Mutational analysis of a nanobody designed against a cupin type-2 domain-containing protein

The target is a cupin type-2 domain-containing protein, or possibly one domain of it. The site addressed here spans several strands, their adjoining loops and a helical segment near the C-terminus.

Target sequence: MVWGFFISVGILYIFVRQYYVMNLSDIPSKEIMPGYHGKLVHSENMSIAFWTVEEGAEVPEHSHMNEQIMHIRQGRFEFTLDGNTKIYEANDIVIIPPHSPHSGKALTPCKLIDVFSPVREAYR

The binder is a nanobody of 116 residues, with the starting sequence: EVQLVESGGGLVQPGRSLTLSCAASGFPVSSYITGWYRQAPGKQRELVAAILGSMARYADSVKGRFTISRDNAKNSIYLQMNSLRPEDTALYYCAALDFVTGEQYWGQGTQVTVSS

Here is the predicted structure of the unmutated complex.
């Protein structure tokens, strides 16, 4: 009786662990917008996008209900948030509140990481 | 109401040129991913060209022959088609994608026929 319970719990843990493990190299890249190549991961409540952005690529001013955190991994990225424009560089992190107007332009080739909550449905 | 109206299609001989136009209303073309798709009889609809900001993309089959452009003041999108081939014969659609919501909008299409 006790033996069957422990074995079942162990097996369940192994399956759950394998289900939630990914490697970025196995995720296909998709050009979501001209010049924005993304590897996209969606969970129940969040999305993360790993962007490779071509020099000169733009995203026009927009807003969405999702809260967003943008991480600049590499390059120079001109970004406007609530009318305030700055040039962001490697290791800069920007918190974008829900419904906040924002726009961007890659001044060099860039690598960005965006995290969204809730899931960014338009990227599925 | 979002509306896309194509024009400029017709019958042309191989090797000739044609310009398609798409008049957009209900949204600024500068804020959407806009472009052209085509569908030949018995084939799936395929992307021809798309533009956002200054960045344009083309299907391999039309690179070097077709050019997409945008006029924000006229809220219009154009497709310059040079060196036309019989394989370019299709119904050409203007399209817009709202990258915030993922919604797609389509025109009624304009026919291009390339025949001797």
């Amino acid at each position: 009786m006790v033996w069957g319970f422990f074995i079942s719990v162990g097996i369940l843990y192994i399956f759950v662990r394998q289900y939630y493990v990914m490697n970025l190299s196995d995720i296909p890249s998709k050009e979501i917008m001209p010049g924005y190549h993304g590897k996209l991961v969606h969970s129940e409540n969040m999305s993360i996008a790993f962007w490779t952005v071509e020099e000169g690529a733009e995203v026009p001013e927009h807003s969405h209900m999702n809260e967003q955190i943008m991480h600049i991994r590499q390059g120079r990225f001109e970004f406007t948030l609530d009318g305030n424009t700055k040039i962001y560089e490697a290791n800069d992190i920007v918190i974008i509140p829900p419904h906040s107007p924002h726009s961007g332009k890659a001044l060099t080739p860039c690598k960005l990481i965006d995290v969204f909550s809730p899931v960014r449905e338009a990227y599925r | 109401e979002v509306q896309l109206v194509e024009s400029g299609g017709g019958l042309v001989q191989p090797g000739r040129s044609l310009t398609l136009s798409c008049a957009a209303s209900g949204f600024p073309v500068s804020s959407y991913i806009t472009g052209w798709y085509r569908q030949a009889p018995g084939k799936q609809r395929e992307l021809v060209a798309a533009i956002l900001g200054s960045m344009a993309r083309y299907a391999d089959s039309v690179k070097g022959r077709f050019t997409i452009s945008r006029d924000n003041a006229k809220n219009s999108i154009y497709l310059q088609m040079n060196s036309l081939r019989p394989e370019d014969t299709a119904l050409y659609y203007c399209a817009a994608l709202d990258f915030v919501t993922g919604e797609q909008y389509w025109g009624q299409g304009t026919q291009v026929t390339v025949s001797s």

All structures are computed, and effects on binding are assessed from the modelled interfaces rather than measured. Residues are numbered sequentially along each chain, not by an antibody scheme.

In the starting design, binder I33 in CDR1 rests on target M33 and P34. In CDR2, L52 lies against target M33, P34 and P60, M55 covers P34 and A57, and R57 forms salt bridges with E31 and E54. In CDR3, F99 and V100 both meet target H62 and make backbone hydrogen bonds to R120. Each mutant is made from the best design so far and compared with it.

The M55W+F99M mutant is predicted to lose much of its affinity for the target. Beforehand, binder M55 contacts target P34 and A57, while F99 lies among target M33, V59, P60 and H62. The mutant cannot be placed reliably, so its contacts are unknown. Either the added bulk at 55 or the lost aromatic ring at 99 could be responsible.

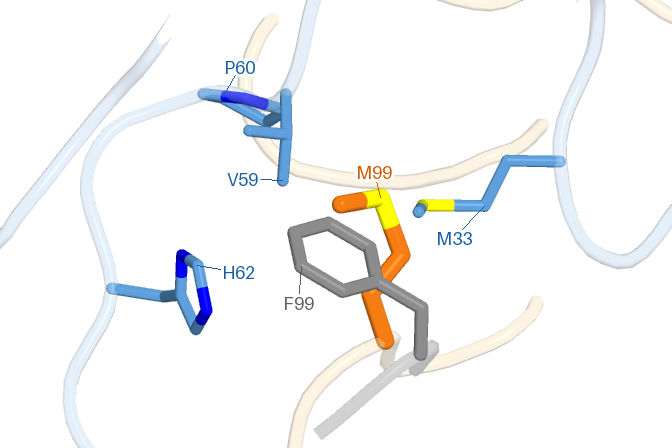
Binder F99M, laid onto the earlier design's pose, with the old side chain in gray, the new one in orange and target M33, V59, P60 and H62 in blue. In every panel, a dashed line is a polar contact in that particular model; only those that persist from model to model count as bonds in the text.

With M55K+T101W, the predicted outcome for binding is a steep decline. A charge replaces the methionine lying on target P34 and A57, and a large ring replaces a CDR3 threonine that only grazes target A122. No dependable pose emerges, and the two effects cannot be separated.

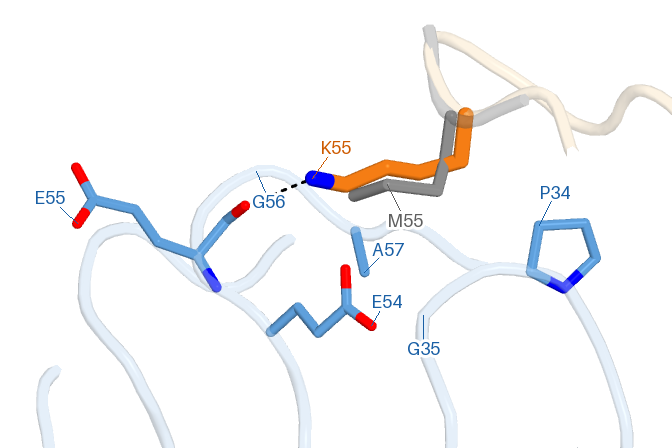
Binder M55K with target P34, G35 and E54 to A57.

F99W can be regarded as a large downgrade to modelled binding. Tryptophan keeps the aromatic character of the binder residue, yet the complex becomes uncertain. The space that phenylalanine occupies between target M33, V59, P60 and H62 may be unable to take a double ring.

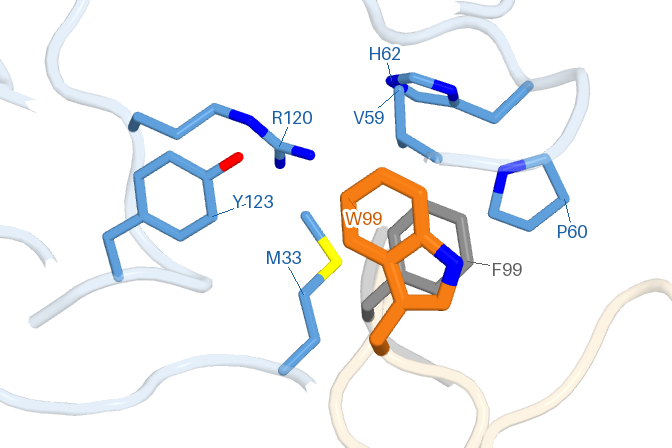
Binder F99W with target M33, V59, P60, H62, R120 and Y123.

The M55L mutant is expected to bind far more weakly. Leucine is hydrophobic and close to methionine in size, but the packing on target P34 and A57 gives way to an unresolved binding mode. This suggests that the flexible, unbranched shape of methionine matters here.

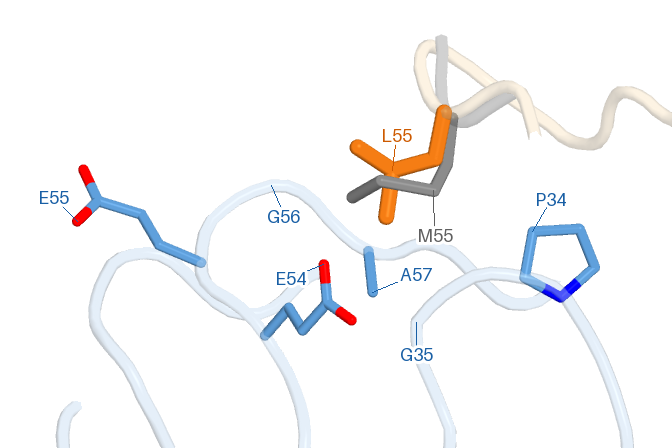
Binder M55L with target P34, G35 and E54 to A57.

When the binder carries M55L+R57A, predicted binding again falls sharply, and no trustworthy pose is found. Alanine cannot form the salt bridges that binder R57 makes with target E31 and E54. Since M55L is already very damaging alone, however, this mutant does not establish what those bridges are worth.

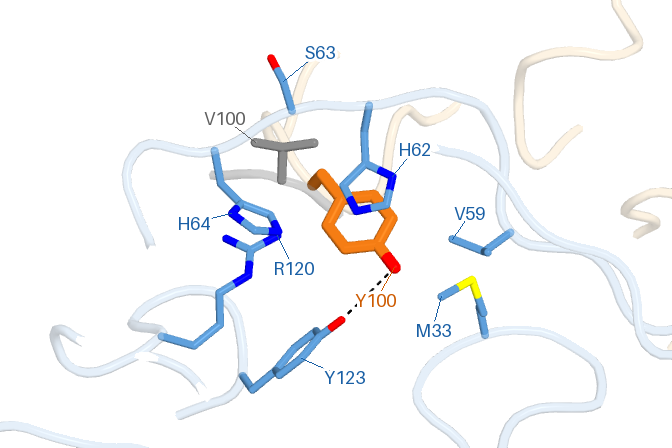
Binder M55L+R57A with target E31, P34, E54 and A57.

M55V amounts to a major setback for computed binding. Valine is short and branches near the backbone, so it probably cannot lie across target P34 and A57 as methionine does. The model is too uncertain to confirm this.

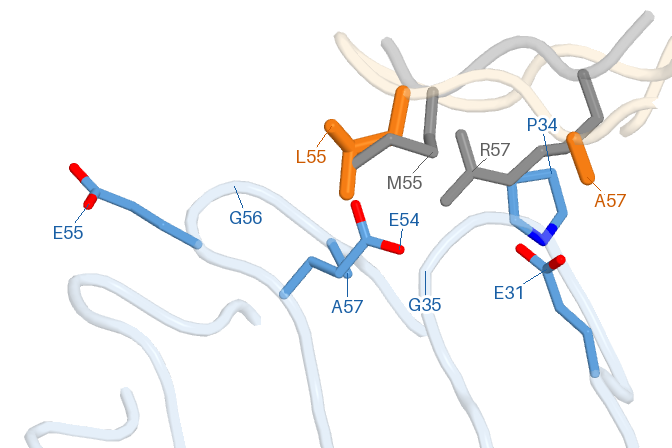

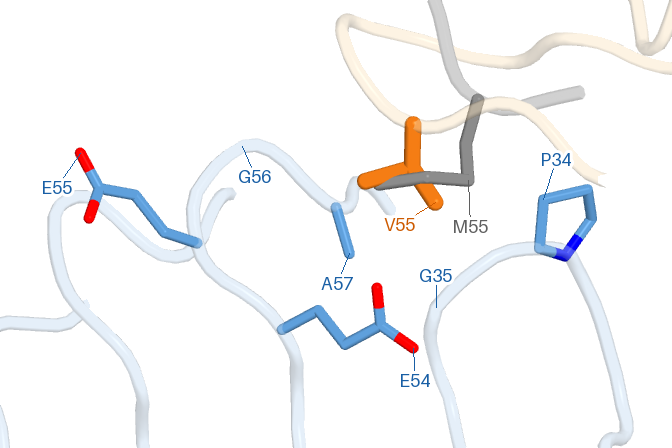

Binder M55V with target P34, G35 and E54 to A57.

The V100Y mutant is predicted to have far lower affinity. Binder V100 sits against target H62 while its backbone bonds to R120, whereas the tyrosine mutant has no well-defined placement. A bulky ring may prevent the close approach that this hydrogen bond requires.

With G102V in CDR3, the computed result is a decline in binding. The binder glycine only brushes target A122, and valine leaves the pose in doubt. The loop may depend on the backbone freedom of glycine or lack room for a side chain.

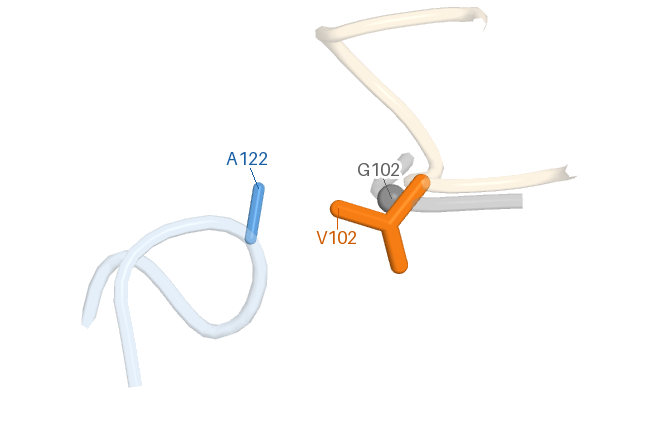
Binder G102V with target A122.

V100T represents a large downgrade in predicted binding. Threonine has nearly the shape of valine but exchanges a methyl group for a hydroxyl, and the mutant cannot be docked with confidence. The contact with target H62 therefore seems to favor a nonpolar side chain as well as a compact one.

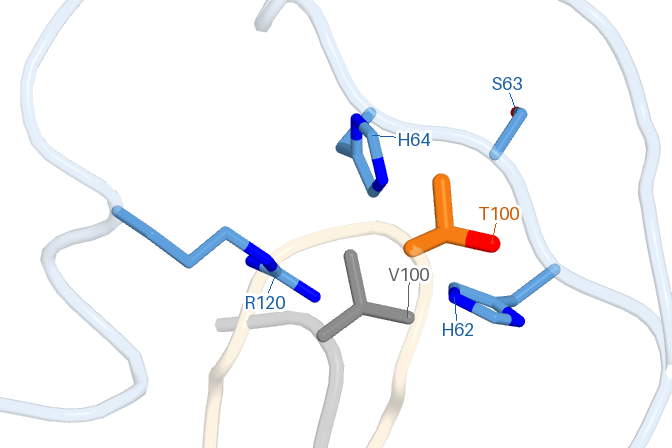
Binder V100T with target H62, S63, H64 and R120.

The S30E+V100P mutant is expected to lose a great deal of affinity. Binder S30, in CDR1, has only a marginal contact with target P60. Proline at 100 restricts the backbone and removes its amide hydrogen, which could disturb the bond to target R120. With no reliable structure and two simultaneous mutations, the cause remains open.

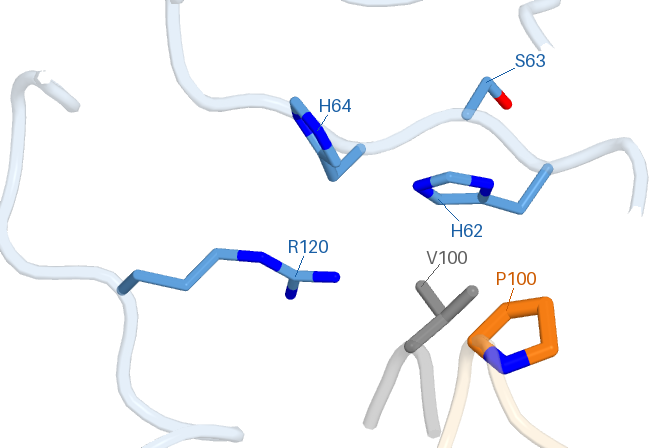
Binder V100P with target H62, S63, H64 and R120.

When I33V+L97F is introduced, the predicted outcome is an improvement in binding. Binder V33 keeps the contacts of isoleucine with target M33 and P34, despite being smaller. In CDR3, L97 has no consistent target contact, whereas F97 lightly touches target I32 and A122. These small differences do not clearly explain the gain, and neither mutation can be credited alone. Both are carried forward in the best design so far.

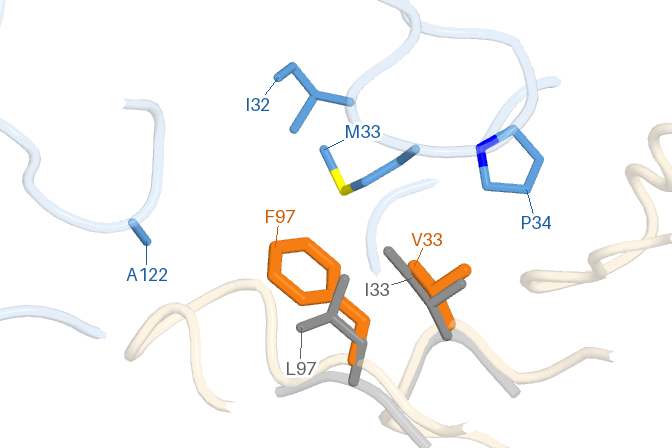
Binder I33V+L97F with target I32, M33, P34 and A122.

L52F is best read as a severe downgrade to modelled binding. Binder L52 contacts target M33, P34 and P60, but phenylalanine lies instead on E58, V59 and P60. Elsewhere, binder V33 loses target P34, while binder F99 gains target Y123. The larger ring appears to draw the interface away from target M33 and P34, at a cost that the new contacts do not repay.

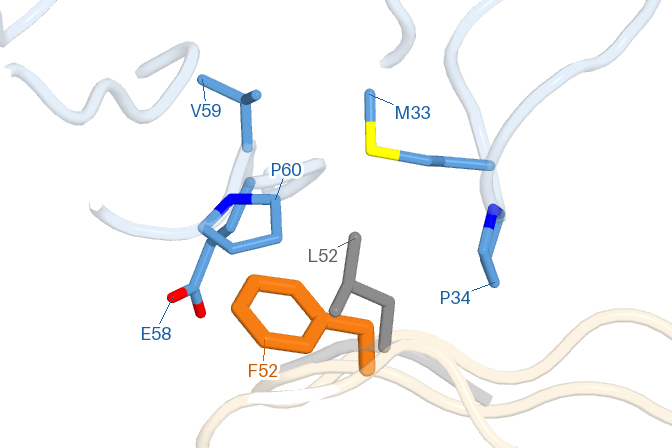
Binder L52F with target M33, P34, E58, V59 and P60.

The I51F+M55N mutant is predicted to bind much less tightly. In the best design so far, binder I51 scarcely reaches target P34, while M55 rests on P34, G56 and A57. The mutant yields no credible pose. A short, polar asparagine would plausibly suit this patch poorly, although the larger residue at 51 may also disturb CDR2.

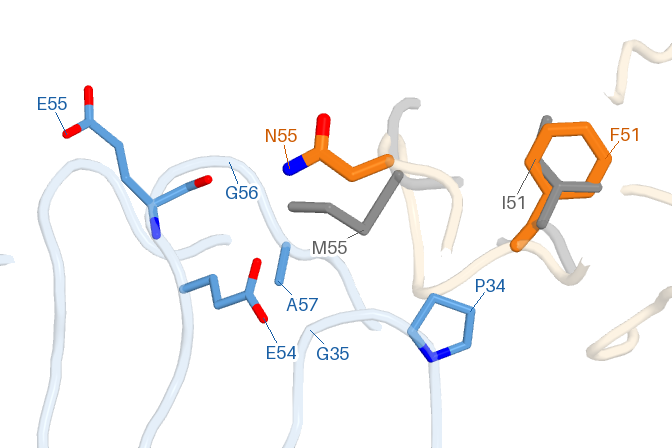
Binder I51F+M55N, laid onto the earlier design's pose, with target P34, G35 and E54 to A57.

With G53A in CDR2, computed binding improves. The binder glycine makes only glancing contact with target E58, whereas alanine packs against it. The added methyl group probably fills a small gap, and it may also steady the loop. G53A is retained alongside I33V+L97F.

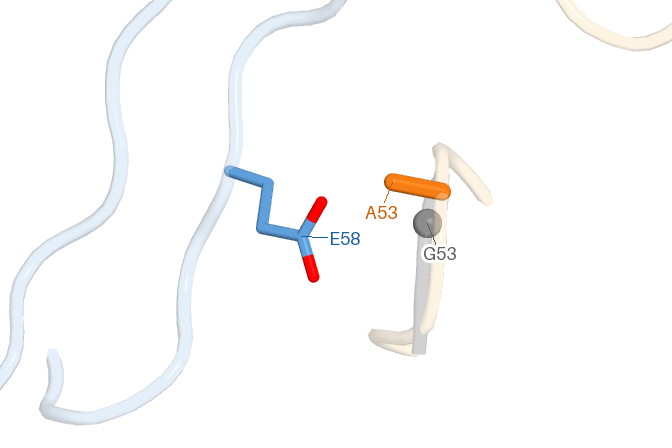
Binder G53A with target E58.

R57K can be regarded as an upgrade to predicted binding. Lysine preserves the packing on target E31 and the salt bridges to E31 and E54. It also contacts target P34, as arginine does in the starting design but no longer does in the best design so far. The slimmer side chain may fit more easily between the proline and the acidic residues. This mutation is also carried forward.

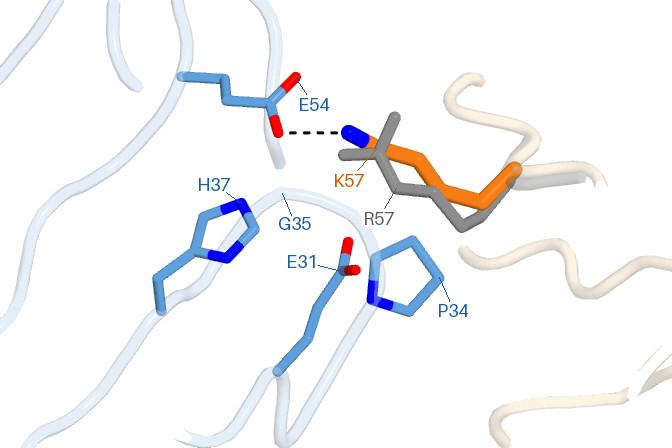
Binder R57K with target E31, P34, G35, H37 and E54.

The L52K+S54Y mutant is expected to suffer a large loss of affinity. Lysine brings a charge to the position where binder L52 meets the nonpolar target M33, P34 and P60. Tyrosine replaces the small binder S54, which hydrogen-bonds to target E58. Either change could be harmful, and the mutant's placement is too doubtful to distinguish them.

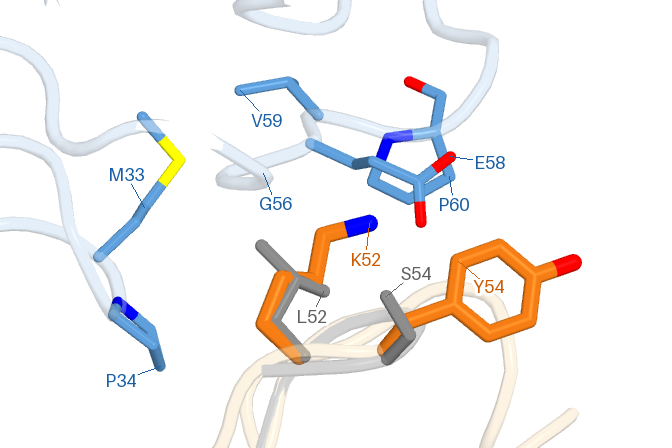
Binder L52K+S54Y, laid onto the earlier design's pose, with target M33, P34, E58 and P60.

When the binder carries G102A, the predicted outcome is a decline in binding. Alanine packs against target A122, which glycine hardly touches, so the contacts alone do not account for the loss. Together with G102V, the result suggests that CDR3 benefits from a conformation more accessible to glycine.

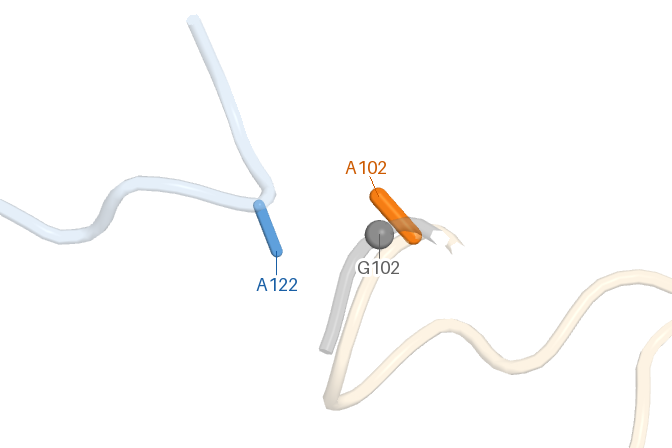
Binder G102A with target A122.

The best design overall is I33V+G53A+R57K+L97F. It is predicted to bind far better than the starting design, and its interface is modelled with confidence.

Final sequence: EVQLVESGGGLVQPGRSLTLSCAASGFPVSSYVTGWYRQAPGKQRELVAAILASMAKYADSVKGRFTISRDNAKNSIYLQMNSLRPEDTALYYCAAFDFVTGEQYWGQGTQVTVSS

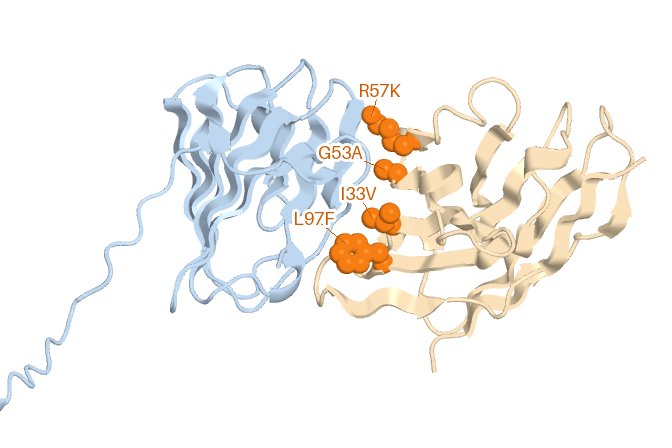
The whole final complex, with the target in pale blue, the binder in pale orange and the side chains that differ from the start as orange spheres.

The predictions favor a binder that covers target M33, P34 and P60 with closely fitted hydrophobic side chains. On the binder, this means leucine at 52, flexible methionine at 55 and phenylalanine at 99, supported by valine at 33, which is favored as a pair with phenylalanine at 97. Compact, nonpolar valine at 100 suits target H62, and the backbone at 99 and 100 should remain able to bond to target R120. Around this core, the models favor alanine at 53 against target E58, where serine at 54 supplies a hydrogen bond, and a positive residue at 57, preferably lysine, for target E31 and E54.

The predictions argue against larger rings at binder positions 52 and 99, branched replacements for M55, polar or bulky residues at 100, and replacing G102. An added contact is not sufficient in itself, since the same change from glycine to alanine adds packing at both 53 and 102 but improves predicted binding only at 53.